# Swapping side chains on a minibinder for a Pelomicrobium DUF3291 protein

The starting design was an 85-residue minibinder that met its target, a DUF3291 domain-containing protein from Pelomicrobium, with a helix, a loop and an edge strand.

Target: MAFVALTRIRLRSSDFLLPFMLHAGRALRFLQHAPGWLMTQTRKTQGLTFWFMSVWEDASAQQAHRGVGGPLIDLRKFRYWCDEIATAEWTQASTEPPSWEEAEERLRSSARLHRVEHPSAAQRAWIISTD

Starting design: MPSPSSKEQIEDLLSSVAANKASPEQAVEALNAILDQSEDASDDVPEIFFFIYFQFPGDDDDDDDETLTLEKTEDGRLRVRLKRR

Predicted structure:
């Protein structure tokens, strides 16, 4: 069994690209030493949209890493930089990374949207519909 | 003449990528060769990963999709892979 954690974010402006890259690089440096981490895949798509998909040996390993968070992961910064933040998590039998097509479907069907300070119109509509 | 350190090799690689003298595939191969030769280079991998990621086009509307993978192999070593579709 393996646990997959997917994060999709969109930056609201290219002004935040450099601080985002620096913060993300430091987070990956911390992540590479996390017990039970297997891999992280990244993808850029149009509109300053970034996808991060990490595969873990099990959910406990990922939750232990998330629980300690580390000072290098600061959700307040992401809430300010981004106009869209969505995550999805699931368990699978294989340790191979899912395809991006599966990741997109998982996000579409079961995403958790996270509050941001300046939400895009698309995220505002989604948040309203889930209330 | 002494061989360059892994940090010097990494800096030379990043300069080649920035100057468009290395393809994304060549950059990943060179990075993995450096990682195979030096365990010390693994601490620099997150910065290298994101610098390579930033240097390759992915902010235009073309169909150029890139997936960069940072993974731990069965023997505990780090490896970088690039997949384009």
């Amino acid at each position: 069994m393996a646990f997959v954690a997917l994060t999709r974010i969109r930056l609201r402006s290219s002004d935040f690209l450099l601080p985002f890259m620096l913060h993300a690089g430091r987070a990956l440096r911390f992540l590479q030493h996390a017990p039970g981490w297997l891999m992280t895949q990244t993808r850029k798509t149009q509109g300053l949209t970034f996808w991060f998909m990490s595969v873990w040996e099990d959910a406990s390993a990922q939750q232990a890493h998330r629980g300690v968070g580390g000072p290098l992961i600061d959700l307040r910064k992401f809430r300010y930089w981004c106009d869209e933040i969505a995550t999805a998590e699931w368990t699978q039998a294989s340790t191979e990374p899912p395809s991006w097509e599966e990741a997109e479907e998982r996000l579409r069907s079961s995403a958790r949207l996270h509050r941001v300070e300046h939400p895009s119109a698309a995220q505002r509509a989604w948040i309203i519909s889930t209330d | 003449m002494p061989s360059p350190s892994s940090k010097e090799q990494i800096e030379d690689l990043l300069s080649s990528v920035a100057a468009n003298k290395a393809s994304p595939e060549q950059a990943v191969e060179a990075l993995n060769a450096i990682l195979d030769q030096s365990e010390d280079a693994s601490d620099d991998v997150p910065e290298i990963f994101f610098f390579i990621y930033f240097q390759f086009p992915g902010d235009d509307d073309d169909d150029d999709d890139e997936t960069l993978t940072l993974e731990k192999t069965e023997d505990g070593r780090l490896r970088v892979r690039l997949k384009r579709r």

The binder's third helix lay against the target helix running through Met21, Leu28 and Gln32. Its first strand paired with the target strand from Leu38 to Thr42, and the acidic loop between them passed the target's Arg43 and Lys44.

Every structure and binding verdict here came from computation, not experiment. Each candidate was built on the parent, the best design up to that point.

## 1. F49G + D65E

The binder's Phe49, in the third helix, rested on the target's Leu28 and Thr42, while its loop residue Asp65 formed a salt bridge with the target's Arg43. Compared with the parent, F49G + D65E was predicted to reduce affinity.

No reliable pose emerged. Glutamate kept the charge, whereas glycine removed a ring and tends to loosen helices, making F49G the likelier culprit.

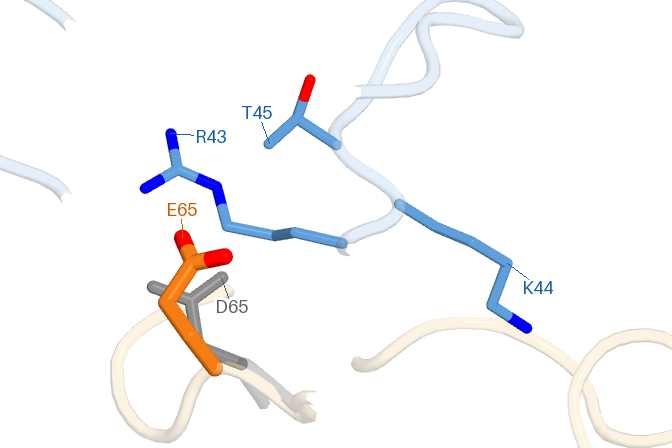
D65E near the target's Arg43, Lys44 and Thr45, with the old side chain gray, the new one orange and target residues blue. In every panel, a dashed line is a polar contact in that particular model; only those that persist from model to model count as bonds in the text.

## 2. G58H + D60N

In the binder's loop, Gly58 grazed the target's Lys44 and Asp60 grazed its Gln46. The computed verdict on G58H + D60N was a probably neutral change, and the parent stayed.

His58 leaned on Lys44 and hydrogen-bonded to its backbone, while Asn60 found no lasting partner. Contacts from a flexible loop may be worth little.

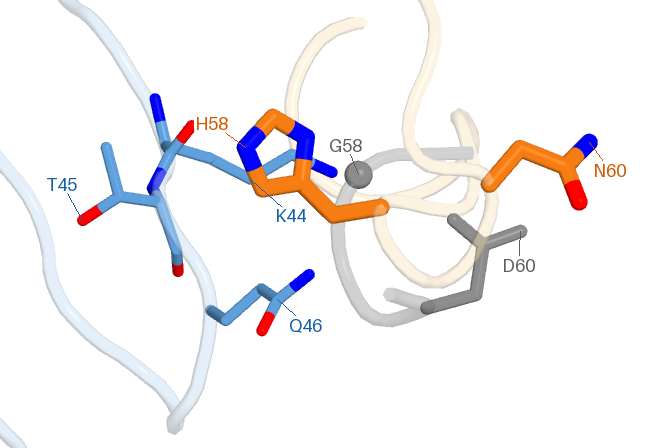
G58H + D60N beside the target's Lys44, Thr45 and Gln46.

## 3. D60A + D61N

The binder's loop residues Asp60 and Asp61 both only brushed the target's Gln46. Introducing D60A + D61N was expected to leave binding intact, and the swaps were not kept.

Both replacements stayed at the fringe of the interface, suggesting that these charges contributed little.

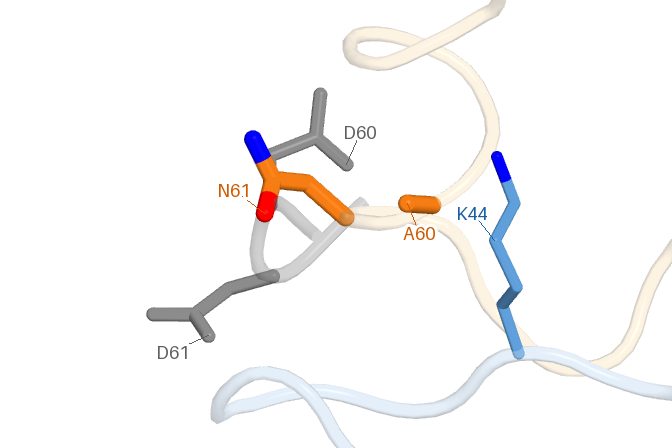
D60A + D61N near the target's Lys44, with the old binder laid onto the new pose.

## 4. F49A + L68S

The binder's Phe49 covered the target's Leu28 and Thr42, and Leu68, in the first strand, paired backbones with that same Thr42. Relative to the parent, F49A + L68S was predicted to weaken binding.

The candidate could not be placed with confidence. Alanine suits a helix, so the missing ring may matter here, although serine could also have unsettled the strand.

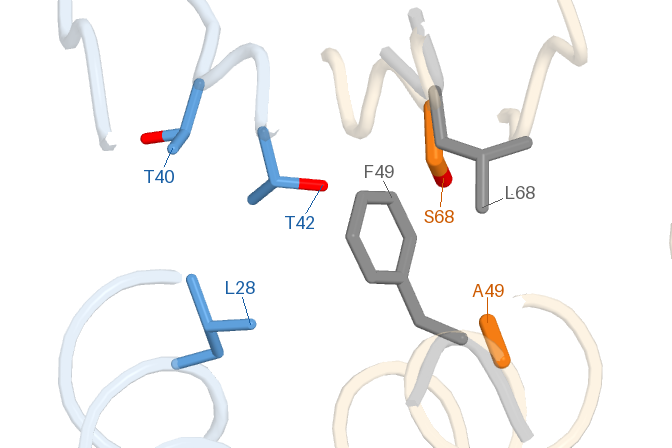
F49A + L68S with the target's Leu28, Thr40 and Thr42.

## 5. F56L + D59P

In the binder's loop, Phe56 hydrogen-bonded through its backbone to the target's Lys44, and Asp59 had no regular partner. F56L + D59P was modelled as probably a better binder and became the parent.

Leu56 kept the backbone bond, and Pro59 settled against the target's Leu48. Proline may have stiffened the loop while adding nonpolar contact, though neither swap was tried alone.

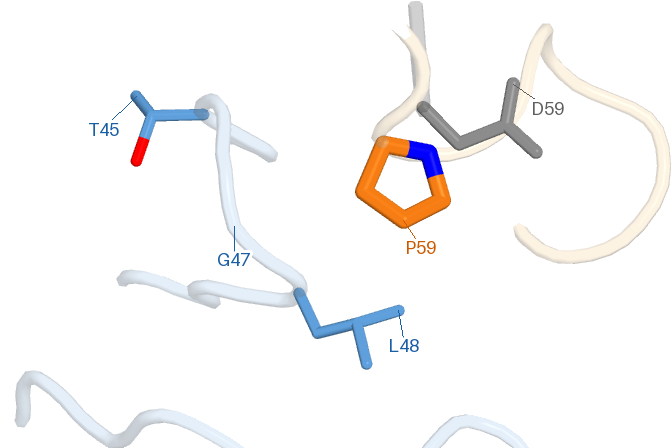
D59P beside the target's Thr45, Gly47 and Leu48.

## 6. D64L + L70Q

The binder's loop residue Asp64 skimmed the target's Lys44. Its Leu70, in the first strand, touched the target's Trp37 and paired backbones with Thr40. Making D64L + L70Q was expected to lower binding, so the parent stood.

Both new residues kept those contacts, but the binder's helix shifted its grip, with Phe49 losing the target's Leu28 and Thr42. A polar glutamine may fit poorly in this greasy spot.

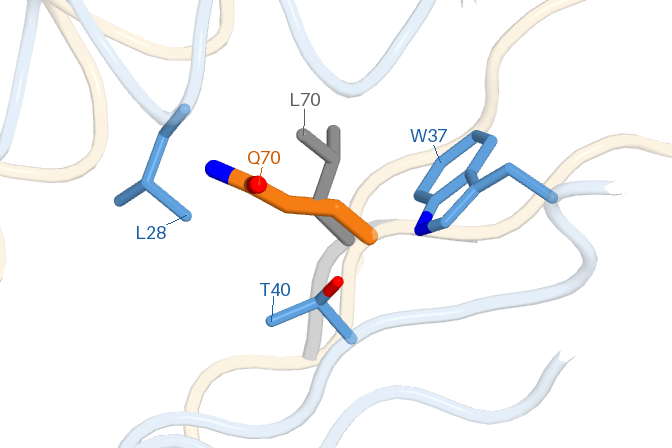
L70Q among the target's Leu28, Trp37 and Thr40.

## 7. S42A + L68M

The binder's Ser42, in the third helix, made a backbone hydrogen bond to the target's Gln32, and its strand residue Leu68 paired with the target's Thr42. Against the parent, S42A + L68M was predicted to enhance affinity, and both swaps were carried forward.

Those backbone links survived. The binder's Asp43 gained a hydrogen bond to Gln32 and its Glu47 reached the target's Gly25 and Arg29, although its Tyr53 lost hydrogen bonds. Helix-friendly alanine and flexible, nonpolar methionine may have let the helix seat better.

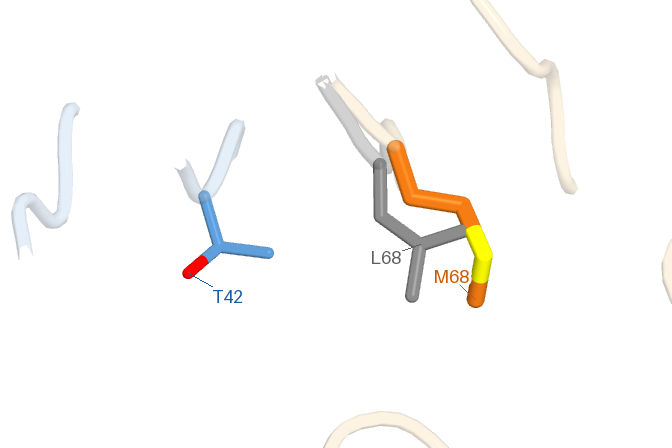
L68M next to the target's Thr42.

## 8. D64A + T69M

The binder's loop residue Asp64 now had no consistent contact. Its strand residue Thr69 lay against the target's Met39 and Gln41, hydrogen-bonding to the latter. D64A + T69M came out as probably a worse binder in the prediction and was dropped.

Met69 touched both neighbors but lost the hydrogen bond, while Ala64 stayed unengaged. Threonine's hydroxyl and its preference for strands offer the simplest explanation.

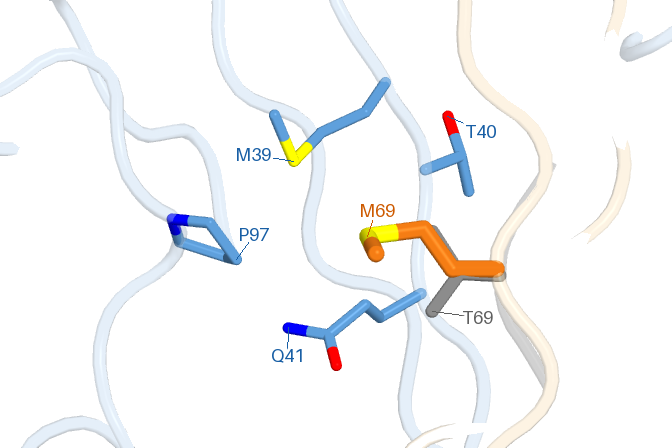
T69M with the target's Met39, Thr40, Gln41 and Pro97.

## 9. D43V + K72E

The binder's helical Asp43 hydrogen-bonded to the target's Gln32 and His33. Its strand residue Lys72 bonded to the backbone of Gln32, lay along the target's Trp37 and paired with Leu38. Introducing D43V + K72E was expected to lower binding sharply.

There was no trustworthy pose. Valine has no side-chain hydrogen bonds to offer, and glutamate cannot donate one to a backbone carbonyl as lysine can, so either could have been responsible.

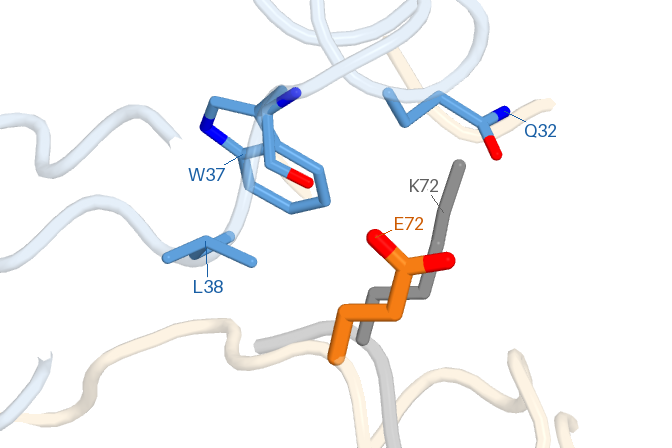
K72E near the target's Gln32, Trp37 and Leu38, with the variant laid onto the parent's pose.

## 10. D43W + Y53Q

In the binder's helix, Asp43 engaged the target's Gln32 and His33, while Tyr53 spread across the target's Thr42, Arg43 and Lys44. Compared with the parent, D43W + Y53Q was predicted to reduce affinity greatly.

The placement was again uncertain. Tryptophan put bulk at a polar site and glutamine gave up a broad aromatic face, plausibly harming both ends of the helix.

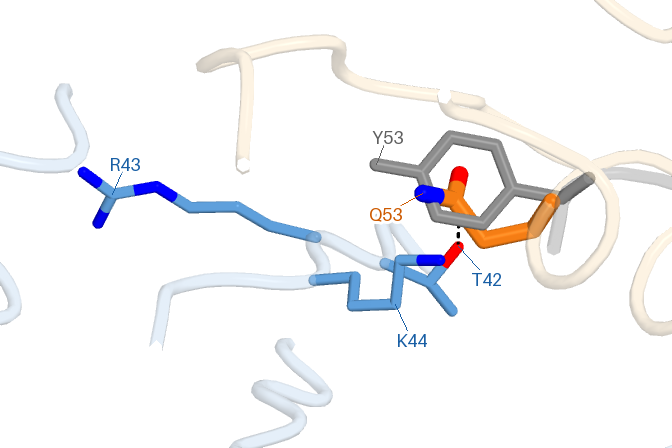
Y53Q beside the target's Thr42, Arg43 and Lys44.

## 11. P46Y + T67V

The binder's helical Pro46 nestled against the target's Leu28, Arg29 and Gln32. Its strand residue Thr67 touched the target's Gln41 and Trp100, hydrogen-bonding to the tryptophan. The computed verdict on P46Y + T67V was probably a much worse binder.

No convincing complex formed. Tyrosine may be too large where the helices approach closely, and valine mimics threonine's shape without its hydroxyl.

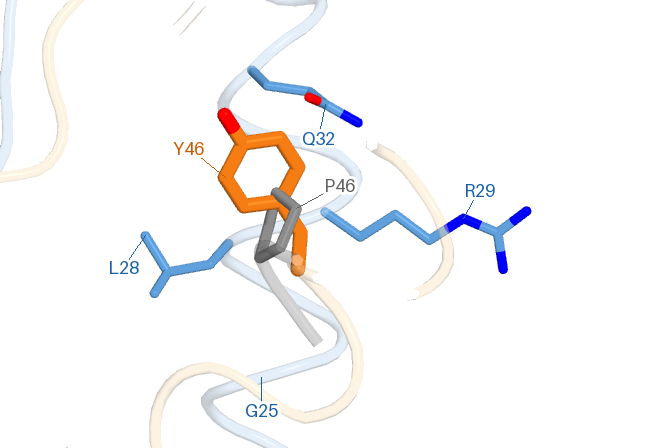
P46Y facing the target's Gly25, Leu28, Arg29 and Gln32.

## 12. P46A + F50A

The binder's Pro46 sat against the target's Leu28, Arg29 and Gln32. A helical turn later, its Phe50 fitted among the target's Ala24, Gly25, Leu28, Thr42 and Phe52. Making P46A + F50A was expected to cut binding steeply.

Ala46 retained only Leu28, and Ala50 hardly reached the target. Small target residues such as Ala24 and Gly25 leave room for a ring, which alanine probably left empty.

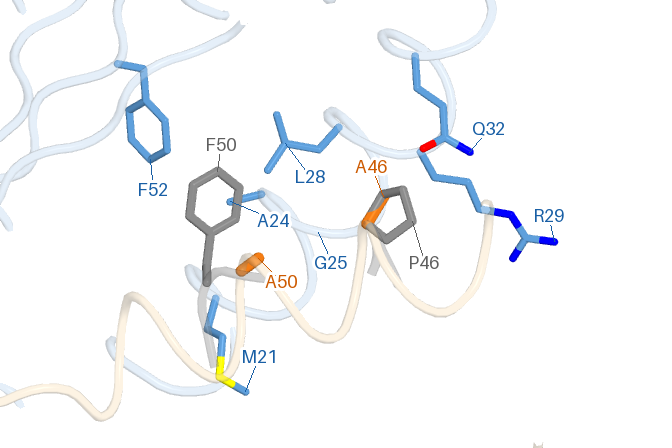
P46A + F50A with the target's Met21, Ala24, Gly25, Leu28, Arg29, Gln32 and Phe52.

## 13. F50R + D65N

The binder's Phe50 occupied that hollow between the target's helix and sheet, and its loop residue Asp65 paired with the target's Arg43. Relative to the parent, F50R + D65N was predicted to weaken affinity severely.

No dependable pose was found. Arginine likely brought a charge into nonpolar surroundings, while neutral asparagine could not sustain a salt bridge.

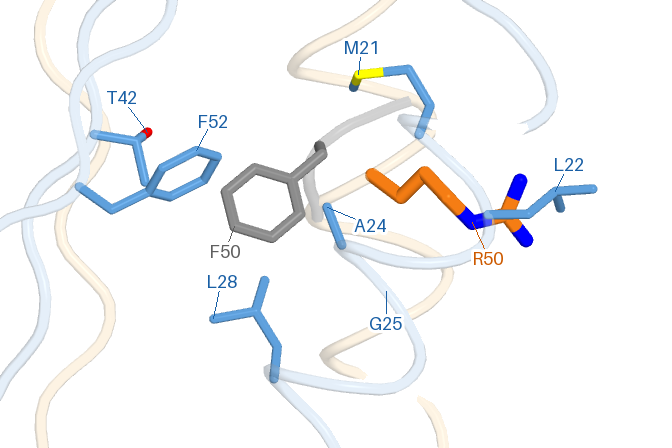
F50R among the target's Met21, Leu22, Ala24, Gly25, Leu28, Thr42 and Phe52.

## 14. F51Q + L78K

The binder's helical Phe51 covered the target's Leu18, Met21 and Leu22. Its Leu78, in the second strand, met the target's Gln32 and Trp37. F51Q + L78K was modelled as probably a far poorer binder.

Gln51 only skimmed Met21, while Lys78 kept both neighbors. Uncovering the greasy patch probably hurt, though lysine may also have been costly beside Trp37.

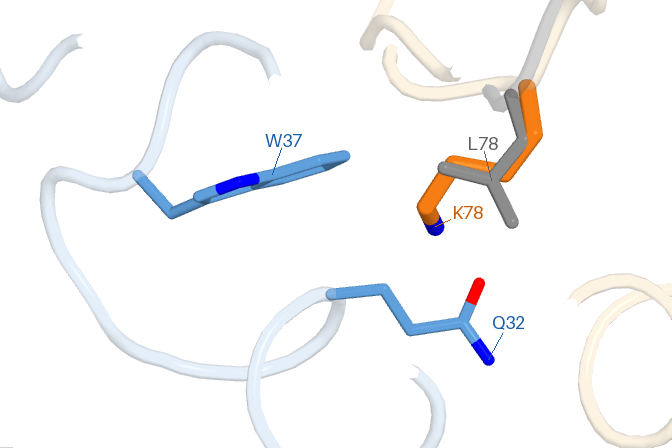
L78K next to the target's Gln32 and Trp37.

## 15. P46A + E66T

The binder's helical Pro46 contacted the target's Leu28, Arg29 and Gln32, and its Glu66, just before the first strand, brushed the target's Thr42. Introducing P46A + E66T was expected to raise binding, and this candidate became the parent.

Ala46 held Leu28 and Arg29, the binder's Asp43 moved against the target's His33, and Thr66 made only glancing contacts. These small changes hardly explain the gain, but alanine may regularize the helix and threonine may favor the strand. The result also pointed to F50A as the main problem in candidate 12.

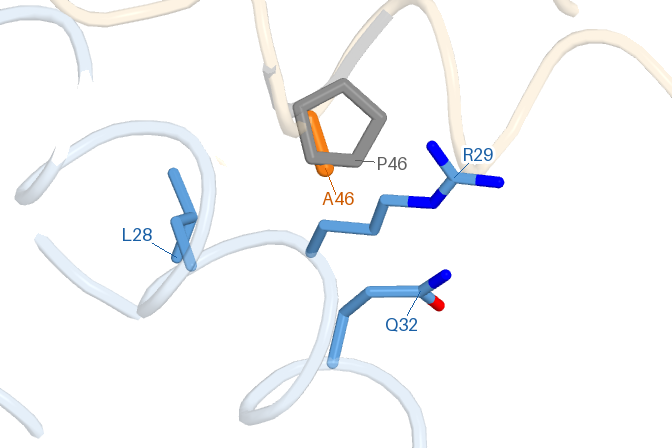
P46A against the target's Leu28, Arg29 and Gln32.

## 16. F50A + G58P

The binder's helical Phe50 contacted the target's Ala24, Leu28, Thr42 and Phe52, while its loop residue Gly58 had no lasting partner. Compared with the parent, F50A + G58P was predicted to reduce affinity and was not kept.

Ala50 merely grazed the target's Met21 and Gly25, and Pro58 stayed unengaged. The binder's Asp43 also lost its salt bridge to the target's Arg29. An unfilled hollow again seemed the likeliest cause.

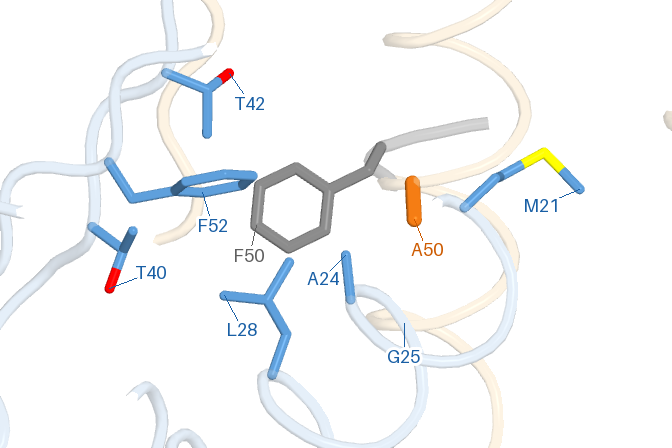
F50A with the target's Met21, Ala24, Gly25, Leu28, Thr40, Thr42 and Phe52.

## What this target wants

The best design was candidate 15, which carried S42A + P46A + F56L + D59P + E66T + L68M. It had a confidently modelled interface and was predicted to bind far better than the start.

Final design: MPSPSSKEQIEDLLSSVAANKASPEQAVEALNAILDQSEDAADDVAEIFFFIYFQLPGPDDDDDDTTMTLEKTEDGRLRVRLKRR

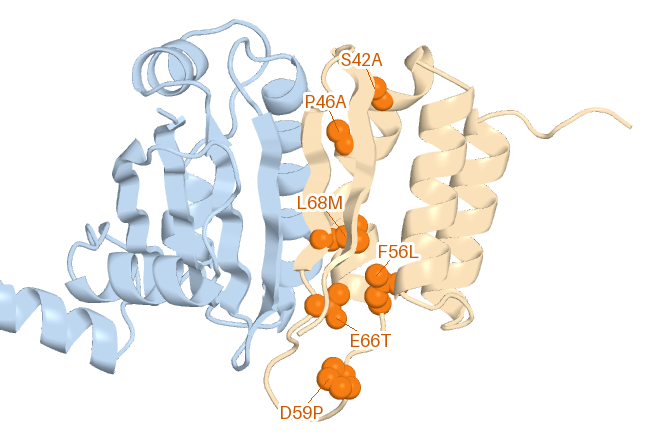
The final complex, with the target pale blue, the binder pale orange and side chains that differ from the start as orange spheres.

Because swaps came in pairs, preferences at single positions remain inferences. The predictions favored an aromatic face on the binder's helix: Phe50 in the hollow by the target's Ala24, Leu28 and Phe52, Phe49 on Leu28, Phe51 on Met21, and Tyr53 across Thr42 to Lys44. Binder position 46 suited a small residue, and Asp43 and Glu47 supplied acidic partners for the target's Arg29.

Along the binder's first strand, they favored backbone pairing with the target's Leu38, Thr40 and Thr42, and nonpolar side chains at 68 and 70. The binder's Thr67, Thr69 and Lys72 offered hydrogen bonds to the target's Trp100, Gln41 and Gln32, respectively, with Asp65 meeting its Arg43 and Leu78 beside its Trp37. Loop positions around 60 were more forgiving.

The changes to avoid, by these predictions, were shrinking the helix's aromatics or making them polar, putting bulk at 46, and removing the hydrogen-bonding groups along the interface.